Client: The target is Centromere protein X from Pezizales: MADDDKPDEIPRQLLQRIIHEFRTDKKTRISEPALEALAEYIKIFIQEAVHRAAAEKKRELKGQNYGRLGSTFLEVEDLEKIAPQLLLDF

The starting design is a 94-residue minibinder: SRRVIELMVEGIFEEFPKDRPLHADLQAAFQKQLEKVLGIPADTPANRERLSRMALDLSRVLLVRILRMFAPEAARRIRREAERRAAEEERRRN

This is the structural model for those sequences.
Amino acid sequence: MADDDKPDEIPRQLLQRIIHEFRTDKKTRISEPALEALAEYIKIFIQEAVHRAAAEKKRELKGQNYGRLGSTFLEVEDLEKIAPQLLLDF
Amino acid sequence: SRRVIELMVEGIFEEFPKDRPLHADLQAAFQKQLEKVLGIPADTPANRERLSRMALDLSRVLLVRILRMFAPEAARRIRREAERRAAEEERRRN
Repeated sequence: MADDDKPDEIPRQLLQRIIHEFRTDKKTRISEPALEALAEYIKIFIQEAVHRAAAEKKRELKGQNYGRLGSTFLEVEDLEKIAPQLLLDF
Repeated sequence: SRRVIELMVEGIFEEFPKDRPLHADLQAAFQKQLEKVLGIPADTPANRERLSRMALDLSRVLLVRILRMFAPEAARRIRREAERRAAEEERRRN
């Protein structure tokens, strides 16, 4: 059983503040269920980012050194390489 | 491009109250999620710095995405301004 959701959650109040600061239509509101869905989306986004960075790292390793699954050496550079595509996909 | 994304994030923070806590809070939340997903504890200065940089990178991308979902007109305005600034920076280098 995965440690479910007791750990730190994405701050829904922060998400709400961001949305409210940028809305131009005062009728735009976001419900609590929608904020909860957004927080879950963000968790999935982070998991996908790590998966893609690891896959990109594996491709690089074919030409450098022998890699292992999850080499534990993911770096900011690995995330930066796939960040633009994440923005387009998600 | 990456520079446009950076400028969009900068524009987002310019549109909020002039307090740094908003950015830091989001980065901290992302850092905790990264610790969980990567299995890297924030127990050494090197690990904390590594996690902090990754969290900042991801928060930049995600903020743009969230803005596009919930405030598309503001997102387009901020994107156009970021593109204008990036083009101006490129012209200055030439």

What is the site like?

Consultant: It is mostly helical. The target offers hydrophobic side chains such as I18, F22, L38, F45, I46, L79 and L87, charged ones such as E21 and E80, and a loop running through F73, L74 and E75. All structures and binding outcomes here are computed, not measured. Each candidate is compared with the working design, the best so far, which at first is the starting sequence.

Client: What happens with E15I/D25M on the binder?

Consultant: These swaps replace acids in helices 1 and 2 with hydrophobic side chains. The starting design has no reliable placement on the target, so its contacts are unknown. Computed binding stays about level, and neither swap is kept. The candidate's placement is uncertain too.

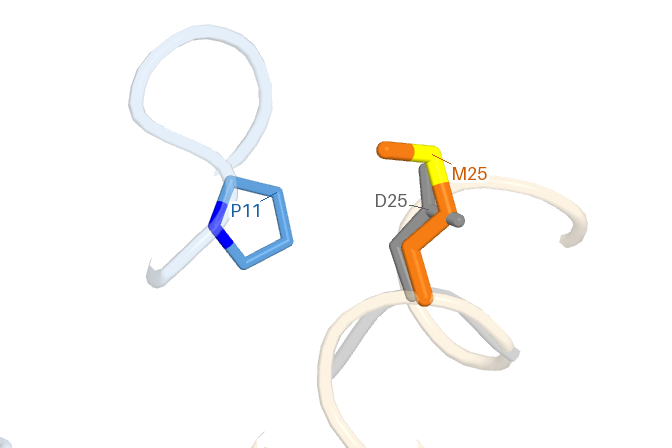
D25M near target P11, with the old binder laid onto the new pose, the old side chain in gray, the new in orange and the target's residues in blue. These views use one predicted model apiece and draw its polar contacts as dashes; a bond that most other predictions lack is treated as absent in the text.

Client: And M54R, in helix 3?

Consultant: A flexible, nonpolar methionine with no known partners becomes a positively charged arginine. The candidate is a poorer predicted binder and is set aside. The position may prefer a nonpolar side chain, though there is no trustworthy pose to confirm that.

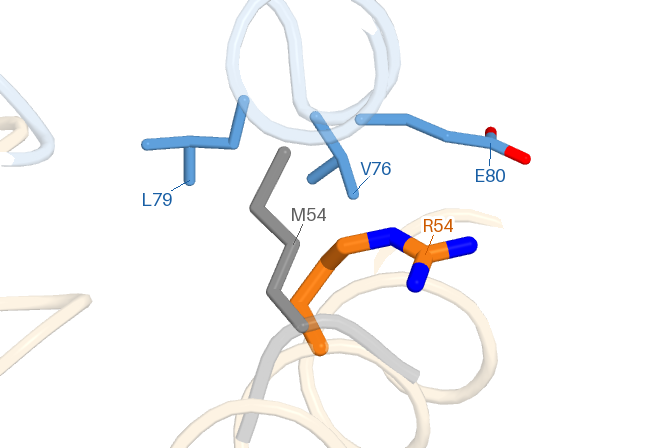
M54R beside target V76, L79 and E80, with the old binder overlaid on the new pose.

Client: How does L58M/L67D fare?

Consultant: Two leucines in helix 3, their contacts unresolved, become methionine and aspartate. Computed binding goes down, so both leucines stay. Aspartate adds a charge and suits helices poorly, which could matter, but the effects of the two swaps cannot be separated.

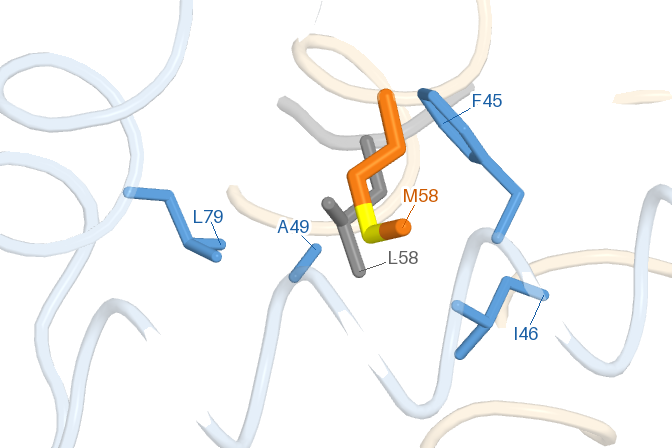
L58M with target F45, I46, A49 and L79.

Client: What about E73D?

Consultant: This shortens an acid in binder helix 4, also without assigned contacts, while keeping its charge. Predicted binding is much the same, and the working design is unchanged. The pose remains too uncertain to interpret.

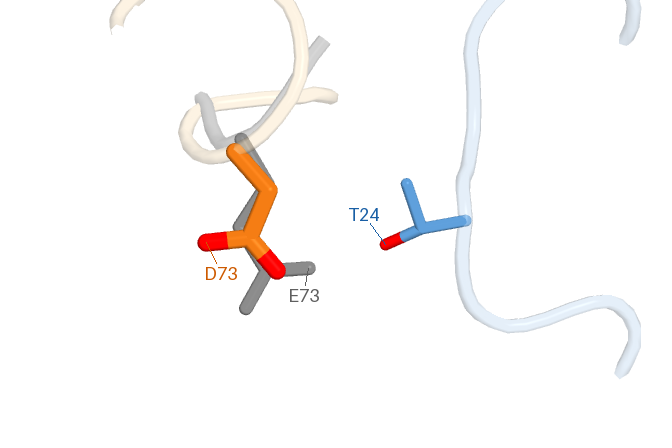
E73D near target T24.

Client: What does K36N do?

Consultant: It trades a long, positive lysine in helix 2 for a shorter, neutral amide. Computed binding hardly moves, so the lysine remains. Neither version docks clearly enough to show what the residue touches.

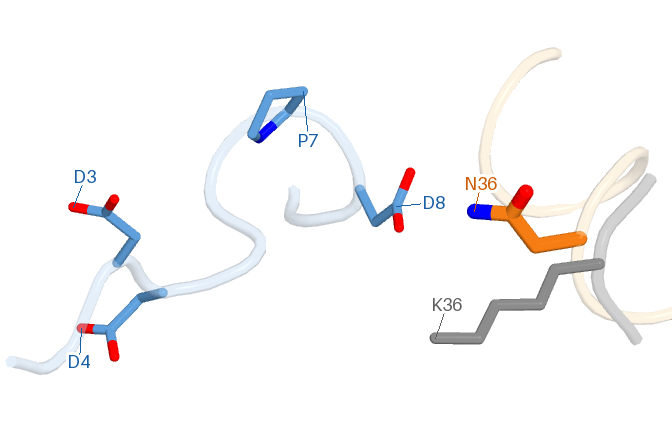
K36N with target D3, D4, P7 and D8.

Client: And F30D, in the same helix?

Consultant: An aromatic ring with undetermined partners gives way to a small acid. This makes a poorer predicted binder, and the swap is dropped. Losing hydrophobic bulk might harm either the binder's fold or its interface.

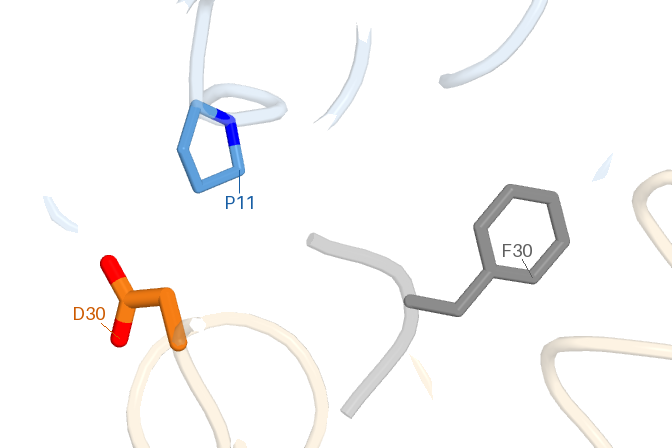
F30D near target P11, with the old binder superimposed on the new pose.

Client: How about L26K?

Consultant: This leucine, also in helix 2 and also without known contacts, becomes a charged lysine. Computed binding falls, and the leucine is retained. A nonpolar side chain may be needed here, but no dependable pose shows why.

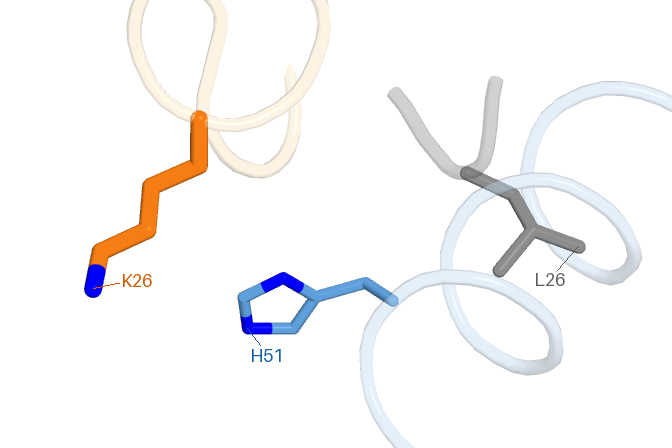
L26K near target H51, with the old binder laid onto the new pose.

Client: What comes of V64A?

Consultant: It trims a valine in helix 3 to a single methyl group. The candidate is neither a better nor a poorer predicted binder, so the valine stays. Its contacts are uncertain both before and after.

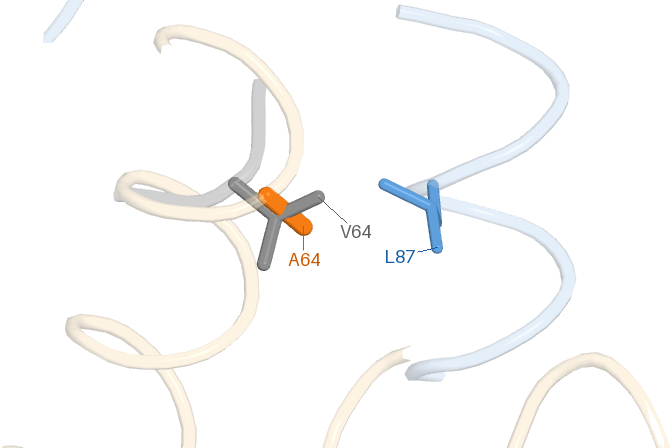
V64A beside target L87.

Client: And L58Q?

Consultant: The helix 3 leucine, still unplaced against the target, becomes a polar glutamine of roughly similar size. Computed binding drops, and the swap is not kept. Since this is a single change, it suggests that binder position 58 prefers a hydrophobic side chain, although the pose is unreliable.

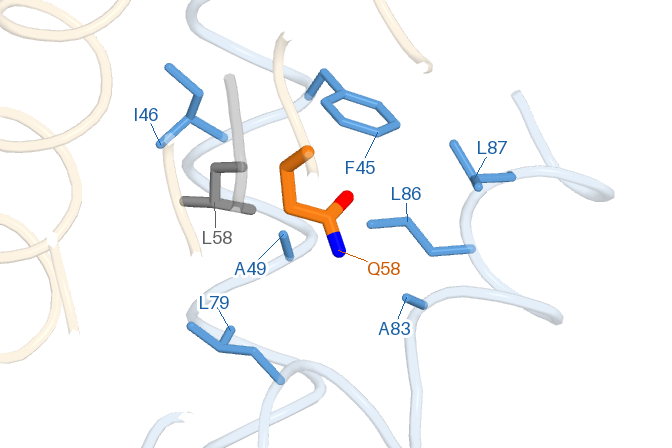
L58Q among target F45, I46, A49, L79, A83, L86 and L87.

Client: What does L26N give?

Consultant: Here the helix 2 leucine becomes a small, uncharged amide. The result is a poorer predicted binder, so leucine stays. There are no credible contacts to compare, but with lysine and asparagine both doing worse, lost hydrophobic character is a likelier cause than charge alone.

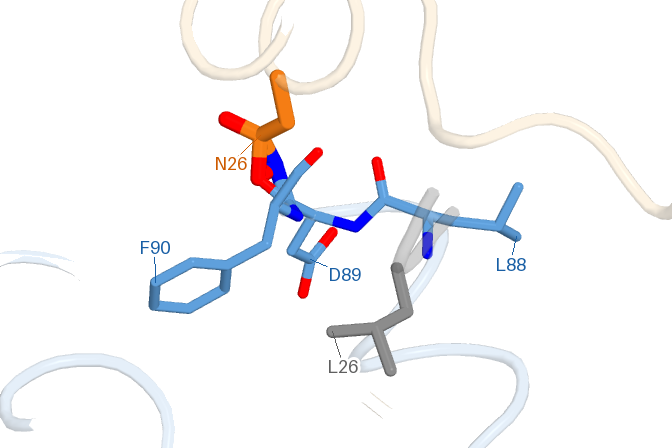
L26N near target L88, D89 and F90, with the old binder overlaid on the new pose.

Client: How does I12N compare?

Consultant: A hydrophobic residue in helix 1, partners unknown, turns polar. Computed binding is essentially unchanged, and the working design stands. The complex is still too poorly defined to offer a reason.

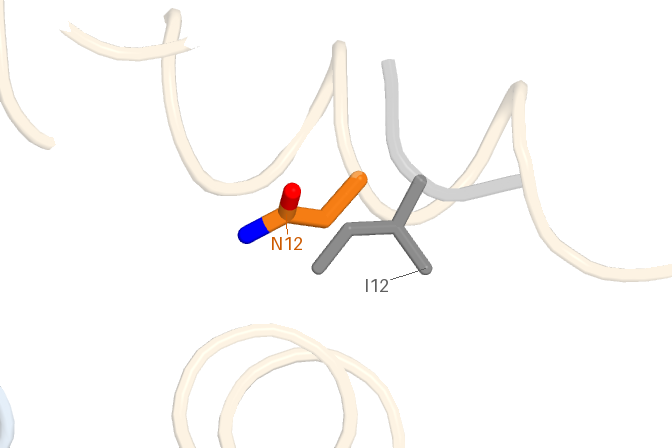
I12N with the old binder laid onto the new pose and no target residue close enough to draw.

Client: And I66L?

Consultant: An isoleucine in helix 3, with no established contacts, becomes its isomer leucine. Computed binding goes up sharply, and this candidate becomes the working design. The binder now has a credible pose, with its L66 resting against target F22 and L38. Leucine branches farther from the backbone and generally suits helices better, so it may let this helix settle onto the hydrophobic patch. Size and charge are the same, which points to shape.

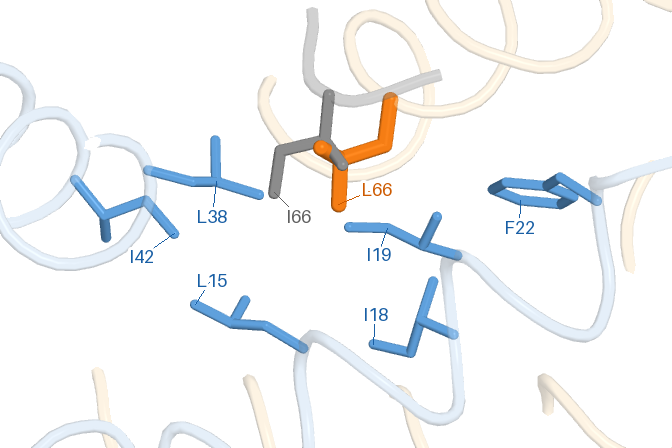
I66L among target L15, I18, I19, F22, L38 and I42.

Client: With that in place, what does D19Q do?

Consultant: Binder D19, in helix 2, lies against target E21 and F22. The candidate is a better predicted binder, so D19Q joins I66L in the working design. The glutamine hydrogen-bonds to the backbone of target I18 and packs against I18 and F22. Elsewhere, binder L26 gains contact with target I18, while binder F16 loses target E21. The benefit probably comes from replacing an acid next to another acid with a neutral side chain that can donate a hydrogen bond.

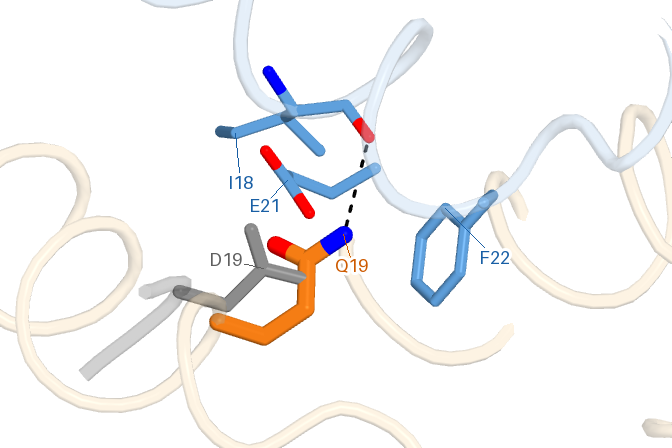
D19Q with target I18, E21 and F22.

Client: What about L67A?

Consultant: Binder L67 touches target F22 from helix 3. Computed binding holds about steady, and the swap is not carried forward. Alanine still reaches that ring, and binder L22 picks up a contact with target E21. The full bulk of leucine seems unnecessary here.

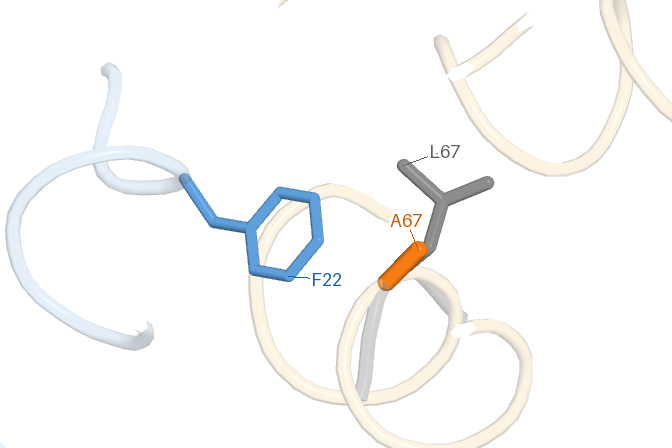
L67A beside target F22.

Client: How does M54N turn out?

Consultant: In the working design, M54 nestles against target L74, E75, V76 and L79. Asparagine makes a poorer predicted binder, so methionine stays. The new side chain only grazes target F73, L74 and E75. Binder R2 loses its salt bridge to target E80, and binder F30 loses target I42. In exchange, binder L26 and F70 reach target I10 and L38 respectively, and binder D57 is no longer close to the like charge of target E80. Taken with M54R, this suggests the patch needs a side chain that is both long and nonpolar.

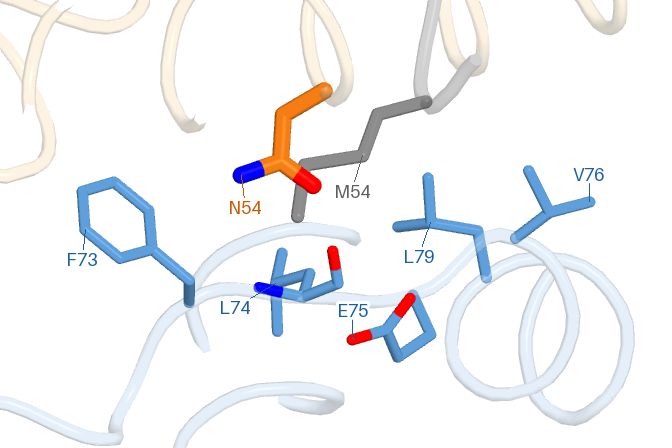
M54N with target F73, L74, E75, V76 and L79.

Client: And R50M?

Consultant: Binder R50, in helix 3, leans on target F73 and hydrogen-bonds to the backbone of target L74. There is little change in computed binding, and arginine is retained. Methionine contacts target V76 instead, while binder K36 comes against target D8. The new packing may offset the lost hydrogen bond.

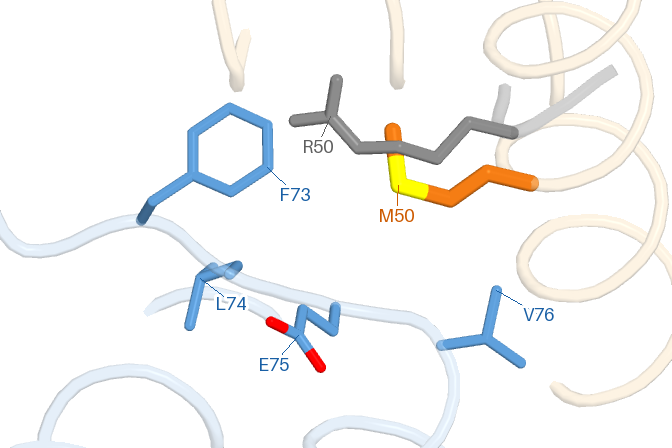
R50M beside target F73, L74, E75 and V76.

Client: What happens with F16Y?

Consultant: Binder F16 sits in a loop and touches target F22. The candidate is a comparable predicted binder, so phenylalanine stays. Tyrosine contacts both E21 and F22 on the target, and binder K36 gains packing and a salt bridge with target D8. These added contacts do not explain the flat result.

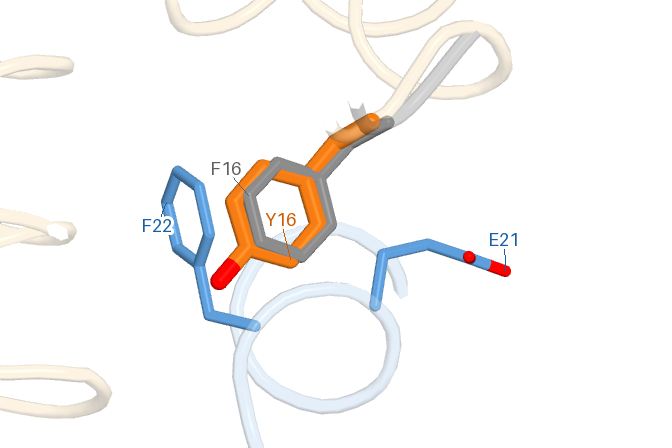
F16Y with target E21 and F22.

Client: How about F30I/D57V?

Consultant: Binder F30, in helix 2, packs against target I42, F45 and I46, while binder D57, in helix 3, holds its negative charge near target E80. Computed binding goes up by a large margin, and both swaps enter the working design. Of the ring's three partners, isoleucine keeps only I46, and the valine packs against target L79 and E80. Binder L58 gains target F45 and I46, and binder L62 also reaches F45. Valine plausibly relieves charge repulsion, while the smaller isoleucine may make room for those leucines. Neither swap appears alone, so the credit belongs to the pair.

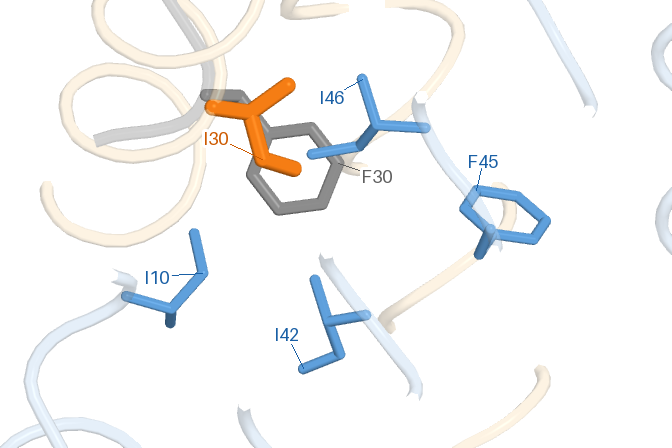
F30I with target I10, I42, F45 and I46.

Client: Which design is best overall?

Consultant: The one carrying D19Q/F30I/D57V/I66L: SRRVIELMVEGIFEEFPKQRPLHADLQAAIQKQLEKVLGIPADTPANRERLSRMALVLSRVLLVRLLRMFAPEAARRIRREAERRAAEEERRRN

It is a far better predicted binder than the start, and its interface is modelled with confidence.

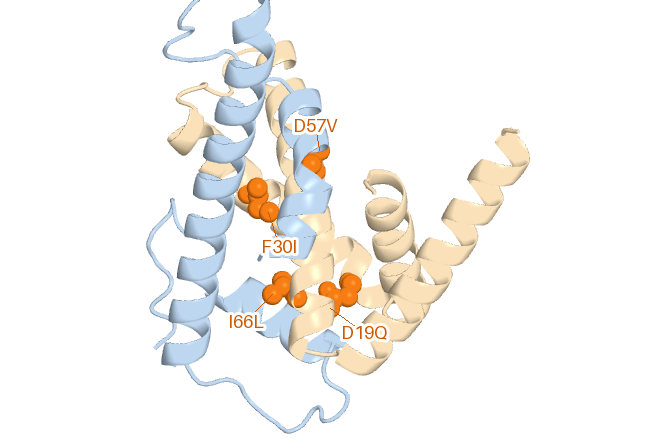
The whole final complex, with the target in pale blue, the binder in pale orange and the side chains that differ from the start as orange spheres.

Client: So what does this target want from a binder?

Consultant: The predictions favor a well-fitted hydrophobic face on binder helices 2 and 3. That means leucine at 66 against target L38, methionine at 54 against target V76 and L79, leucine at 58 against target F45 and I46, and leucine at 26 against target I18. Isoleucine at 30 and valine at 57 are favored together, and glutamine at 19 supplies a hydrogen bond to the target backbone.

In the final model, binder R2 also forms a salt bridge with target E80, and binder R65 and R68 hydrogen-bond to the backbone around target L87, though no swap tests them. Binder positions 16, 50 and 67 tolerate tyrosine, methionine and alanine respectively. Swaps that change little in a design without a reliable pose say less about tolerance.

The predictions argue against polar or charged side chains at binder positions 26, 54 and 58, aspartate at 30, and isoleucine at 66. They also favor keeping binder acids away from target E21 and, probably, E80.